# A nanobody interface on a CBS domain-containing protein

The target was a CBS domain-containing protein, possibly a single domain of a longer chain. Its binding site combined acidic helical surfaces with an adjoining loop, and the binder was a nanobody of 116 residues. All structures and binding outcomes described here came from computation, and none was measured.

Target sequence: MHVRDIMITDVVSCSVAEPLQTAVGKMLDAGVGSVIVTREGNPTGIVTETDVLWEGYDTGRCFENISVEEAMSHPLVTIAPDRTVQSASRKMIDDGIKKLAVVDGLDLVGIITLTDLVSHEDDLLDQAHREEAQRLDWEL

Starting nanobody: QVQLVESGGGLVRTGGSLRLSCAASGSIFRFSSTKWYRQAPGLQREWIATIATEGEDLYASSVEGRFTGSRENEETVYLYLNNLEPEDTAVYYCEVSYYGSSRRYWGQGTQVTVSS

The predicted pose of the binder on its target:
């Protein structure tokens, strides 16, 4: 099973030039916990709910006055769509992250999350997953 | 435990230059971008730069063209402050977000004072 088989293809994104309020609005409207950030169409970063919390806490500024460029996690951590879901799991464990942007060449084609991997555990060749799976102890 | 130490601040005349450094224990800069912030007395903290692990570095418009970051190695990141003005007077902080964690790490800051 490959990353392309379980990734979310309807990716929510915003431009690096936009205020944080736009990214937050997109999170709320789409019911997602993160927004991919693009510069001239190229994926460059990610804004997460935790990023939003830190900006509000540290600065006390209104989201309209905080740029996405300031708030985002940069650079973006990515994986190719033809990689295995085991490779995605390993990268999440090794980097201690729960979301990967799926990029094919320079094109943003999806997002894969730890939640998606857990949700497909029964569909991910149970024997191979359980035999090769690492115990995961992530921080949220 | 990660420890960040900013240094290189000081008193400089208008038009002068300084090099700030952000030093960390271990190889944290290999895996994490470094953000630079500053805070003048009575003002809100201002983001000024992101020095990326790879790819393009990012700068706030207030400092673009005057400030330049560089990565020395896995333990040290620099910020070069050029053409300094009295408005650049602030305490400068570096911050890292370790990959895989929402935790942020930052130091106590280094004072930059620009006299007219």

Residues are numbered sequentially along each chain, without an antibody numbering scheme. The site took in the target's helix bearing Asp51, Trp54, Glu55 and Asp58, a stretch from Glu69 through His74 and Pro75 to Val77, and a patch around Asp95 and Gly96.

A script chose the mutations, all in the nanobody. Each trial was built on and compared with the best design so far, called the template. Mutations were carried forward only where a new template is stated.

## CDR2 and CDR3 across the site

Trial 1 combined L58A with G100E, and computed binding went down. In CDR2, Leu58 had rested against the target's His74, while Gly100 in CDR3 had shared a backbone hydrogen bond with the target's Gly96. The variant could not be placed reliably. Lost packing or an added acid near the target's Asp95 might each have been responsible.

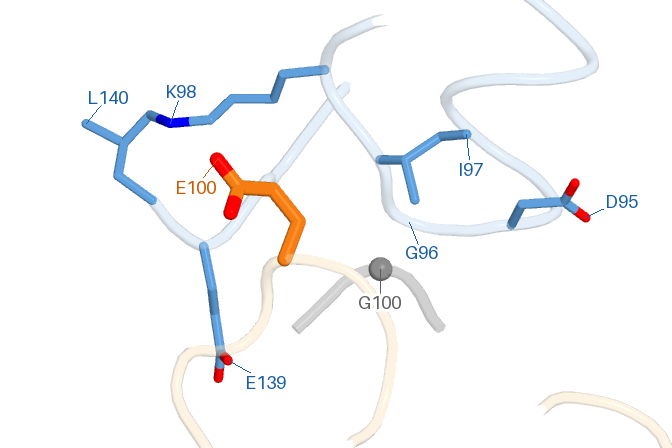
G100E is overlaid on the earlier pose near target Asp95, Gly96 and Lys98, with the old side chain gray, the new one orange and target residues blue. Only one of the repeated predictions is pictured each time, with dashes for its possible hydrogen bonds; the text follows the consensus of the predictions, so the two can differ.

In trial 2, E54F with R104W was predicted to be damaging. Glu54 in CDR2 had only grazed the target's Pro75, but Arg104 in CDR3 had lain against the target's Trp54 and formed a salt bridge with its Glu55. Tryptophan cannot supply that charge, a plausible cost, although the new pose was too uncertain to show it.

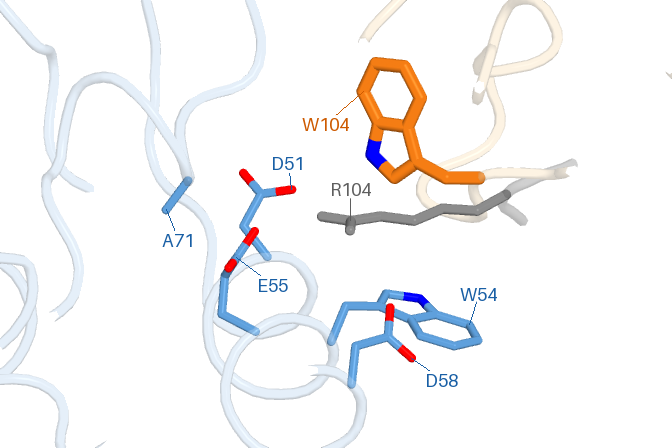
R104W is overlaid on the earlier pose beside target Asp51, Trp54, Glu55 and Asp58.

Trial 3 made the single CDR2 mutation E56S, which lowered computed binding. Glu56 had hydrogen-bonded to the target's His74 through its own backbone, as serine could also do. No dependable pose emerged, and the contacts did not explain the decline.

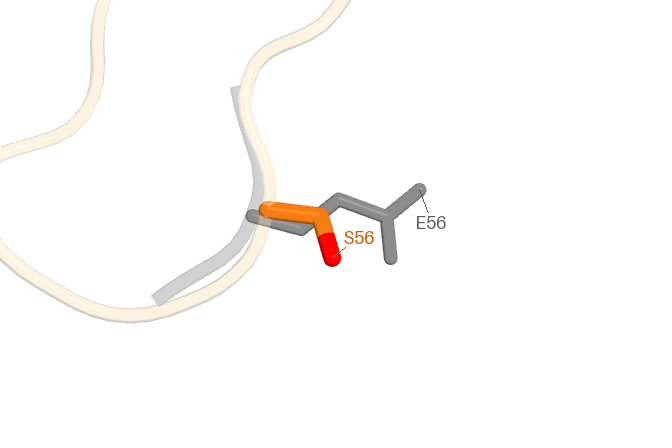
E56S is overlaid on the earlier pose, with no target residue close enough to be drawn.

## CDR1 and the His74 loop

Trial 4 introduced S32R in CDR1, and computed binding went up sharply. Ser32 had made no consistent contact, whereas arginine hydrogen-bonded to the backbone of the target's Pro75. Elsewhere, the binder's Arg30 gained a salt bridge to target Asp95, Tyr37 packed against target Glu70, and Trp106 hydrogen-bonded to target Asp58. The binder's Gln44 lost its bond to the backbone of target Thr59. The longer side chain probably anchored CDR1 and helped the wider interface settle. This design became the template.

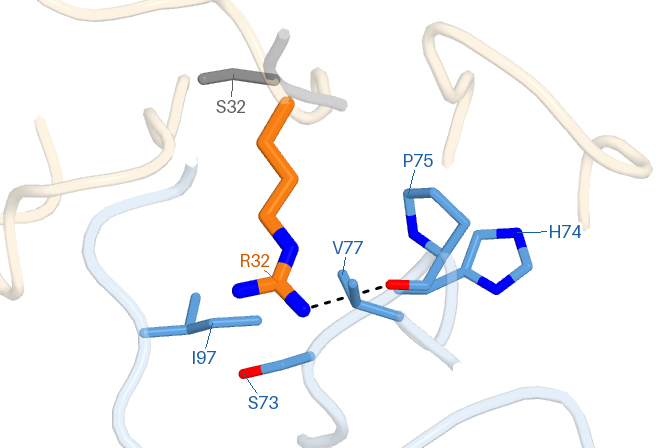
S32R is shown with target Ser73, His74, Pro75 and Val77.

The pair S33G and L58S, in trial 5, was predicted to be severely damaging. Ser33 in CDR1 had brushed the target's His74, and Leu58 had packed against it. With no reliable pose, the cause remained open, but glycine may have loosened the loop, and serine offered little of leucine's nonpolar surface.

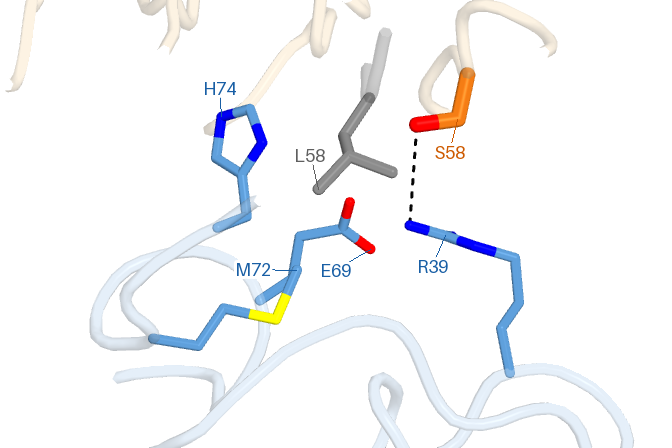
L58S is shown with target Arg39, Glu69, Met72 and His74.

## CDR3, the acidic patches and neighbouring CDR2

Computed binding fell steeply with G100Y and R104I in trial 6. Arg104 had by then bridged to the target's Asp51 and Glu55 and hydrogen-bonded to its Ala71 backbone. Isoleucine kept only the packing on target Trp54. Tyr100 leaned on target Lys98 but lacked glycine's backbone bond to target Asp95, and the binder's Arg30 lost its salt bridge. New contacts from the binder's Tyr37 and Tyr99 apparently did not compensate for these polar losses.

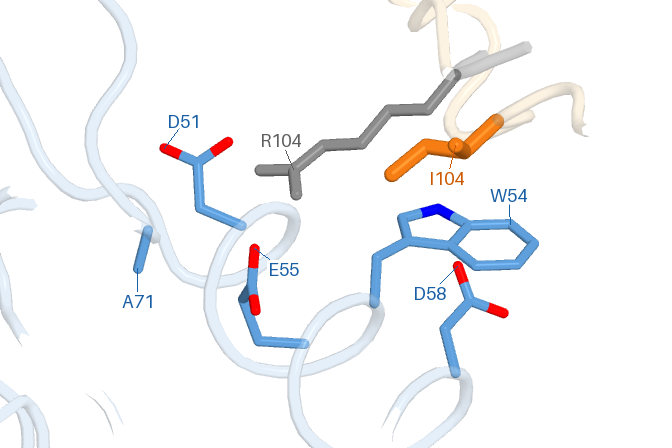
R104I is shown with target Asp51, Trp54, Glu55 and Ala71.

Trial 7 paired E54N with Y99F and was predicted to be advantageous. Asn54 lay against the target's Pro75, as Glu54 had in the template, and Phe99 in CDR3 kept tyrosine's packing on target Val77 and Asp95. The binder's Thr53 gained contact with Pro75. Removing a negative charge near an acidic target, or a hydroxyl from a packing ring, may have helped, but their effects were not separated. Both mutations entered the template.

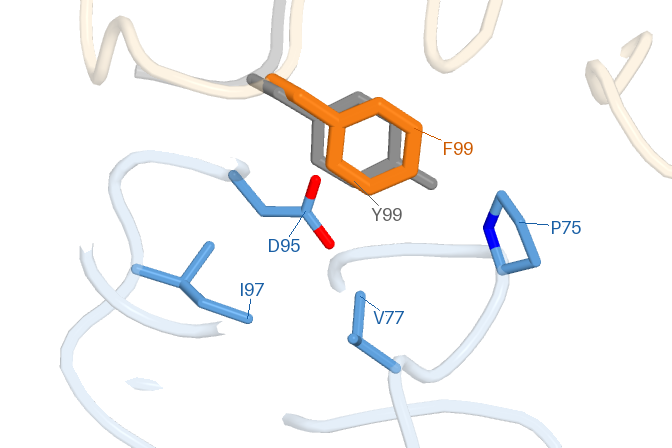
Y99F is shown with target Pro75, Val77, Asp95 and Ile97.

With S101D in trial 8, computed binding went down. Neither serine nor aspartate at this CDR3 position held a steady contact. Even so, the binder's Arg30 lost target Asp95, and its Arg32 and Thr53 both lost target Pro75. The effect appeared indirect, perhaps through charge repulsion or a changed loop shape.

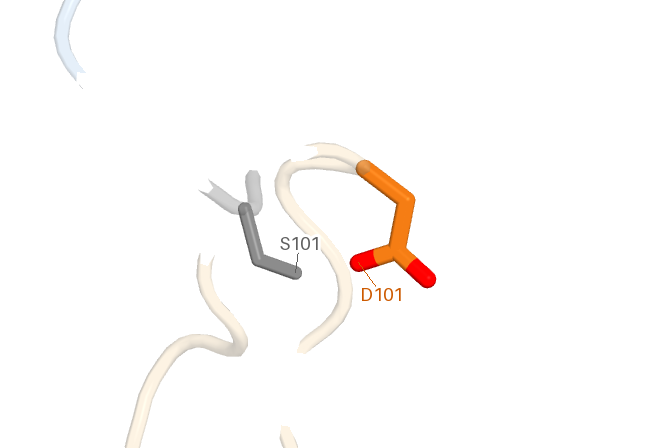
S101D is shown with the old binder overlaid on the new pose and no target residue near enough to be drawn.

Trial 9, A52I with G100Y, was predicted to be highly damaging. Ala52 in CDR2 had lightly touched the target's His74 and Pro75, and Gly100 had bonded to its Asp95 backbone. The variant had no trustworthy pose. Either larger residue could have crowded the interface, or tyrosine could have disfavored a backbone shape that glycine allows.

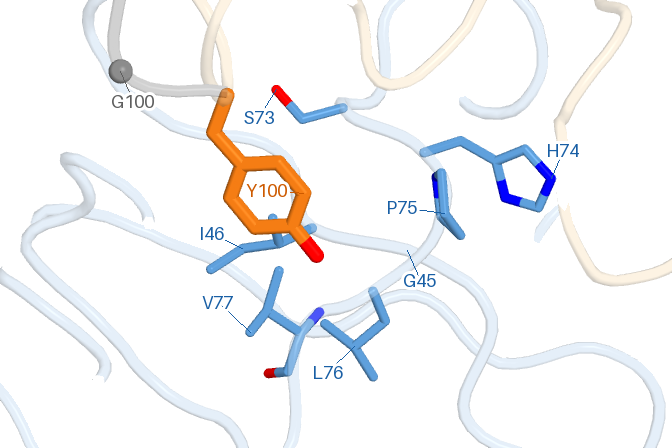
G100Y is overlaid on the earlier pose, with target Ser73, His74, Pro75 and Val77 among the residues drawn.

F99L and R104N together sent computed binding far down in trial 10. Leu99 merely grazed the target's Gly96, giving up the ring's packing on target Val77 and Asp95. Asn104 still met target Trp54 but could not form arginine's salt bridges. The binder's Arg30, Arg32 and Thr53 also lost contacts. Like the earlier replacements of Arg104, this suggested that packing there was insufficient without the charge, though each came with a second mutation.

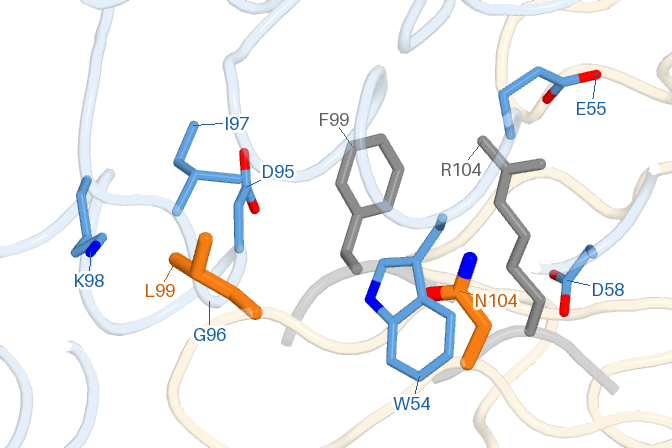
R104N and F99L are shown with target Trp54, Glu55, Asp58, Asp95 and Gly96.

## The face against Glu69 to Pro75

Trial 11 tested N54F with E56L, and computed binding dropped heavily. Despite its size, Phe54 touched the target's Pro75 less than asparagine had, while Leu56 preserved the backbone bond to target His74. The binder's Thr53 lost Pro75, and its Arg104 switched from target Asp51 to Asp58. The added hydrophobic surface seemed to find nothing to bury against.

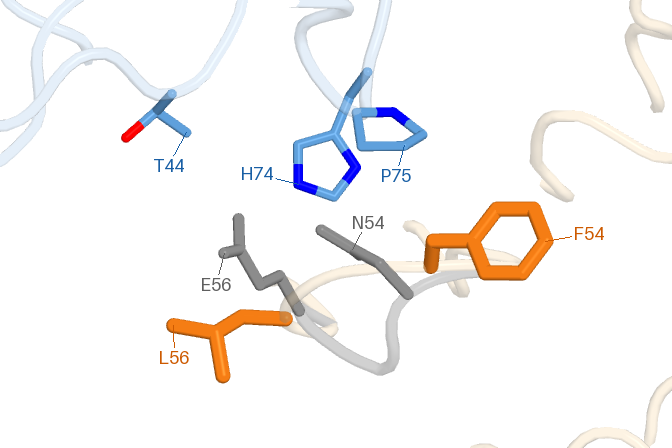
E56L and N54F are shown with target Thr44, His74 and Pro75.

For trial 12, T50Q with E56N was predicted to be strongly damaging. Gln50 in CDR2 packed against the target's His74, which threonine had scarcely reached, and Asn56 retained the backbone bond. However, the binder's Thr53 lost target Pro75 and its Trp106 lost target Asp58. These modest changes did not fully explain so large a fall.

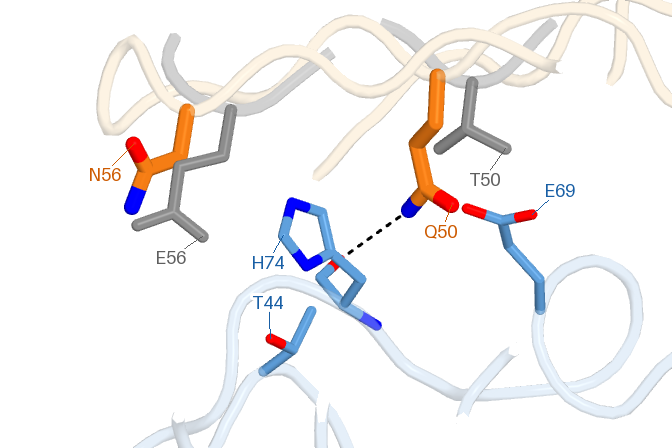
E56N and T50Q are shown with target Thr44, Glu69 and His74.

Computed binding declined in trial 13, which joined K35R to T50V. Lys35 in CDR1 had hydrogen-bonded to the backbones of target Glu70 and Met72, but arginine kept only Met72. Val50 packed against target His74, and the binder's Ala52 and Leu58 gained contacts, while its framework residues Gln44 and Trp106 lost theirs with target Arg61 and Asp58. Lysine's compact amino group may have fitted between two backbone carbonyls better than arginine's broad tip.

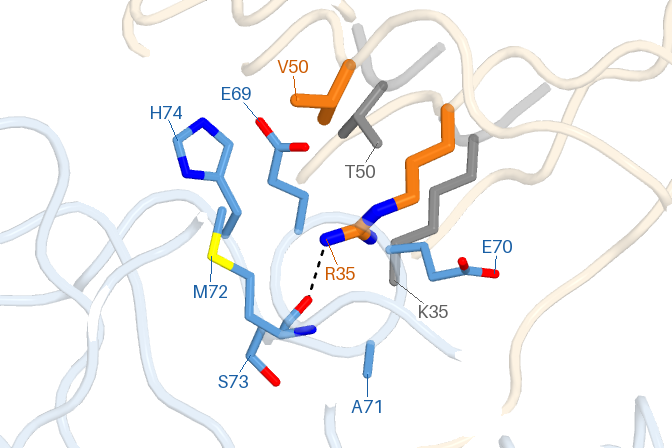
K35R and T50V are shown with target Glu69, Glu70, Met72 and His74.

Trial 14 combined the reversion R32S with E95Q and was predicted to be damaging. Gln95 removed a CDR3 charge that had sat close to the target's like-charged Asp58, but Ser32 gave up the bond to target Pro75. The binder's Arg30 and Gly100 both lost target Asp95, despite new contacts from its Tyr37, Gln44 and Arg104. Given trial 4, the reversion was the likelier cause, leaving the value of E95Q unknown.

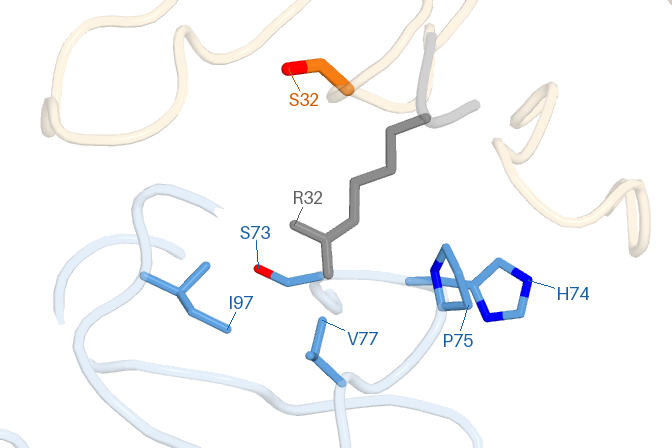
R32S is shown with target Ser73, His74, Pro75 and Val77.

In trial 15, N54E with L58R brought computed binding far down. Asn54 had rested on the target's Pro75, and Leu58 against its Glu69 and His74. The resulting pose was unreliable. The first mutation restored a negative charge, while the second put a positive one near target Glu69 but also near target Arg39. Either could have unsettled CDR2.

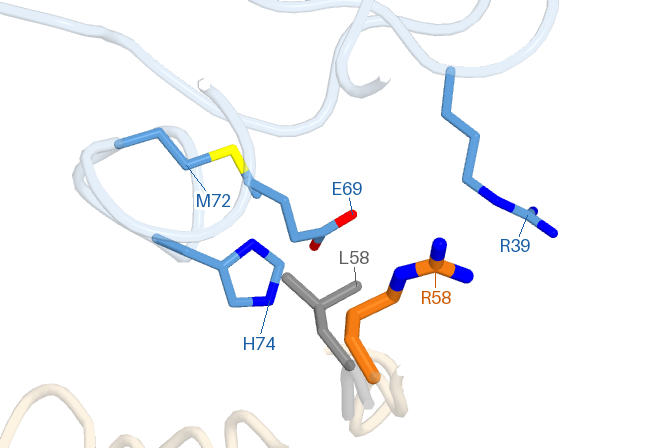
L58R is shown with target Arg39, Glu69, Met72 and His74.

Trial 16 made R32Y and T53S, and computed binding went up. Where Arg32 had offered a hydrogen bond to the target's Pro75, tyrosine packed along target Ser73, His74 and Pro75 and bonded to the backbones of the latter two. Ser53 in CDR2 touched Pro75 more lightly than threonine had, while the binder's Ala52 now packed against it. The ring's broader fit was a plausible source of the gain, although neither mutation was tested alone. This design became the template.

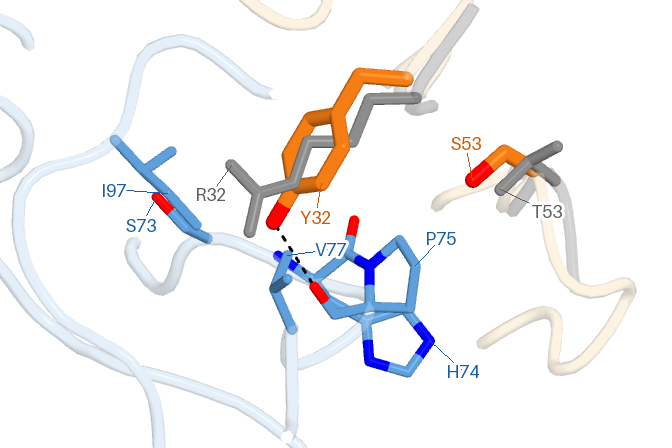
R32Y and T53S are shown with target Ser73, His74, Pro75 and Val77.

## The whole interface

The design from trial 16 was the best overall, carrying S32Y, T53S, E54N and Y99F relative to the start. Its predicted binding was far better than the starting nanobody's, and its interface was modelled with confidence.

Final nanobody: QVQLVESGGGLVRTGGSLRLSCAASGSIFRFYSTKWYRQAPGLQREWIATIASNGEDLYASSVEGRFTGSRENEETVYLYLNNLEPEDTAVYYCEVSYFGSSRRYWGQGTQVTVSS

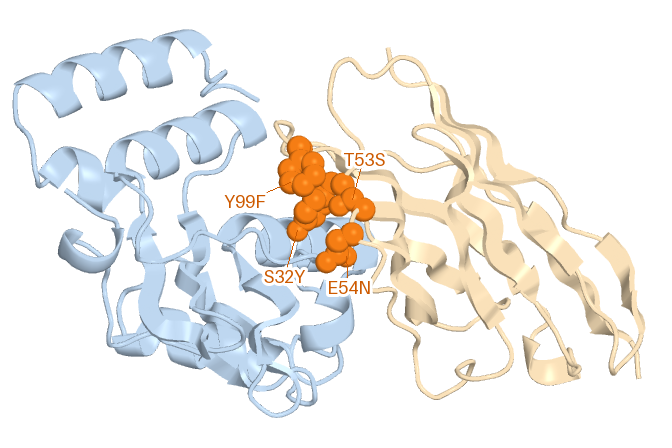
The final complex is shown with the target pale blue, the binder pale orange and the side chains that differ from the start as orange spheres.

The predictions favored a side chain at binder position 32 that could reach the backbone of the target's His74 and Pro75 loop, whether arginine or, in the best design, tyrosine. Around it, they favored the binder's Lys35 against the backbone of target Glu70 and Met72, Leu58 against target His74, and modest side chains at binder positions 52 to 54 beside target Pro75. Near the target's Asp95, the preferred binder residues were Arg30 for charge, an aromatic ring at 99 and Gly100 for backbone pairing. The acidic helix appeared to want the binder's Arg104, which combined a salt bridge with packing on target Trp54.

The predictions disfavored serine at binder position 32, aspartate at 101 and serine in place of Glu56. More tentatively, because the evidence came from paired mutations, they argued against bulky hydrophobic residues in CDR2, any side chain at binder position 100, and replacing the binder's Leu58 or Arg104.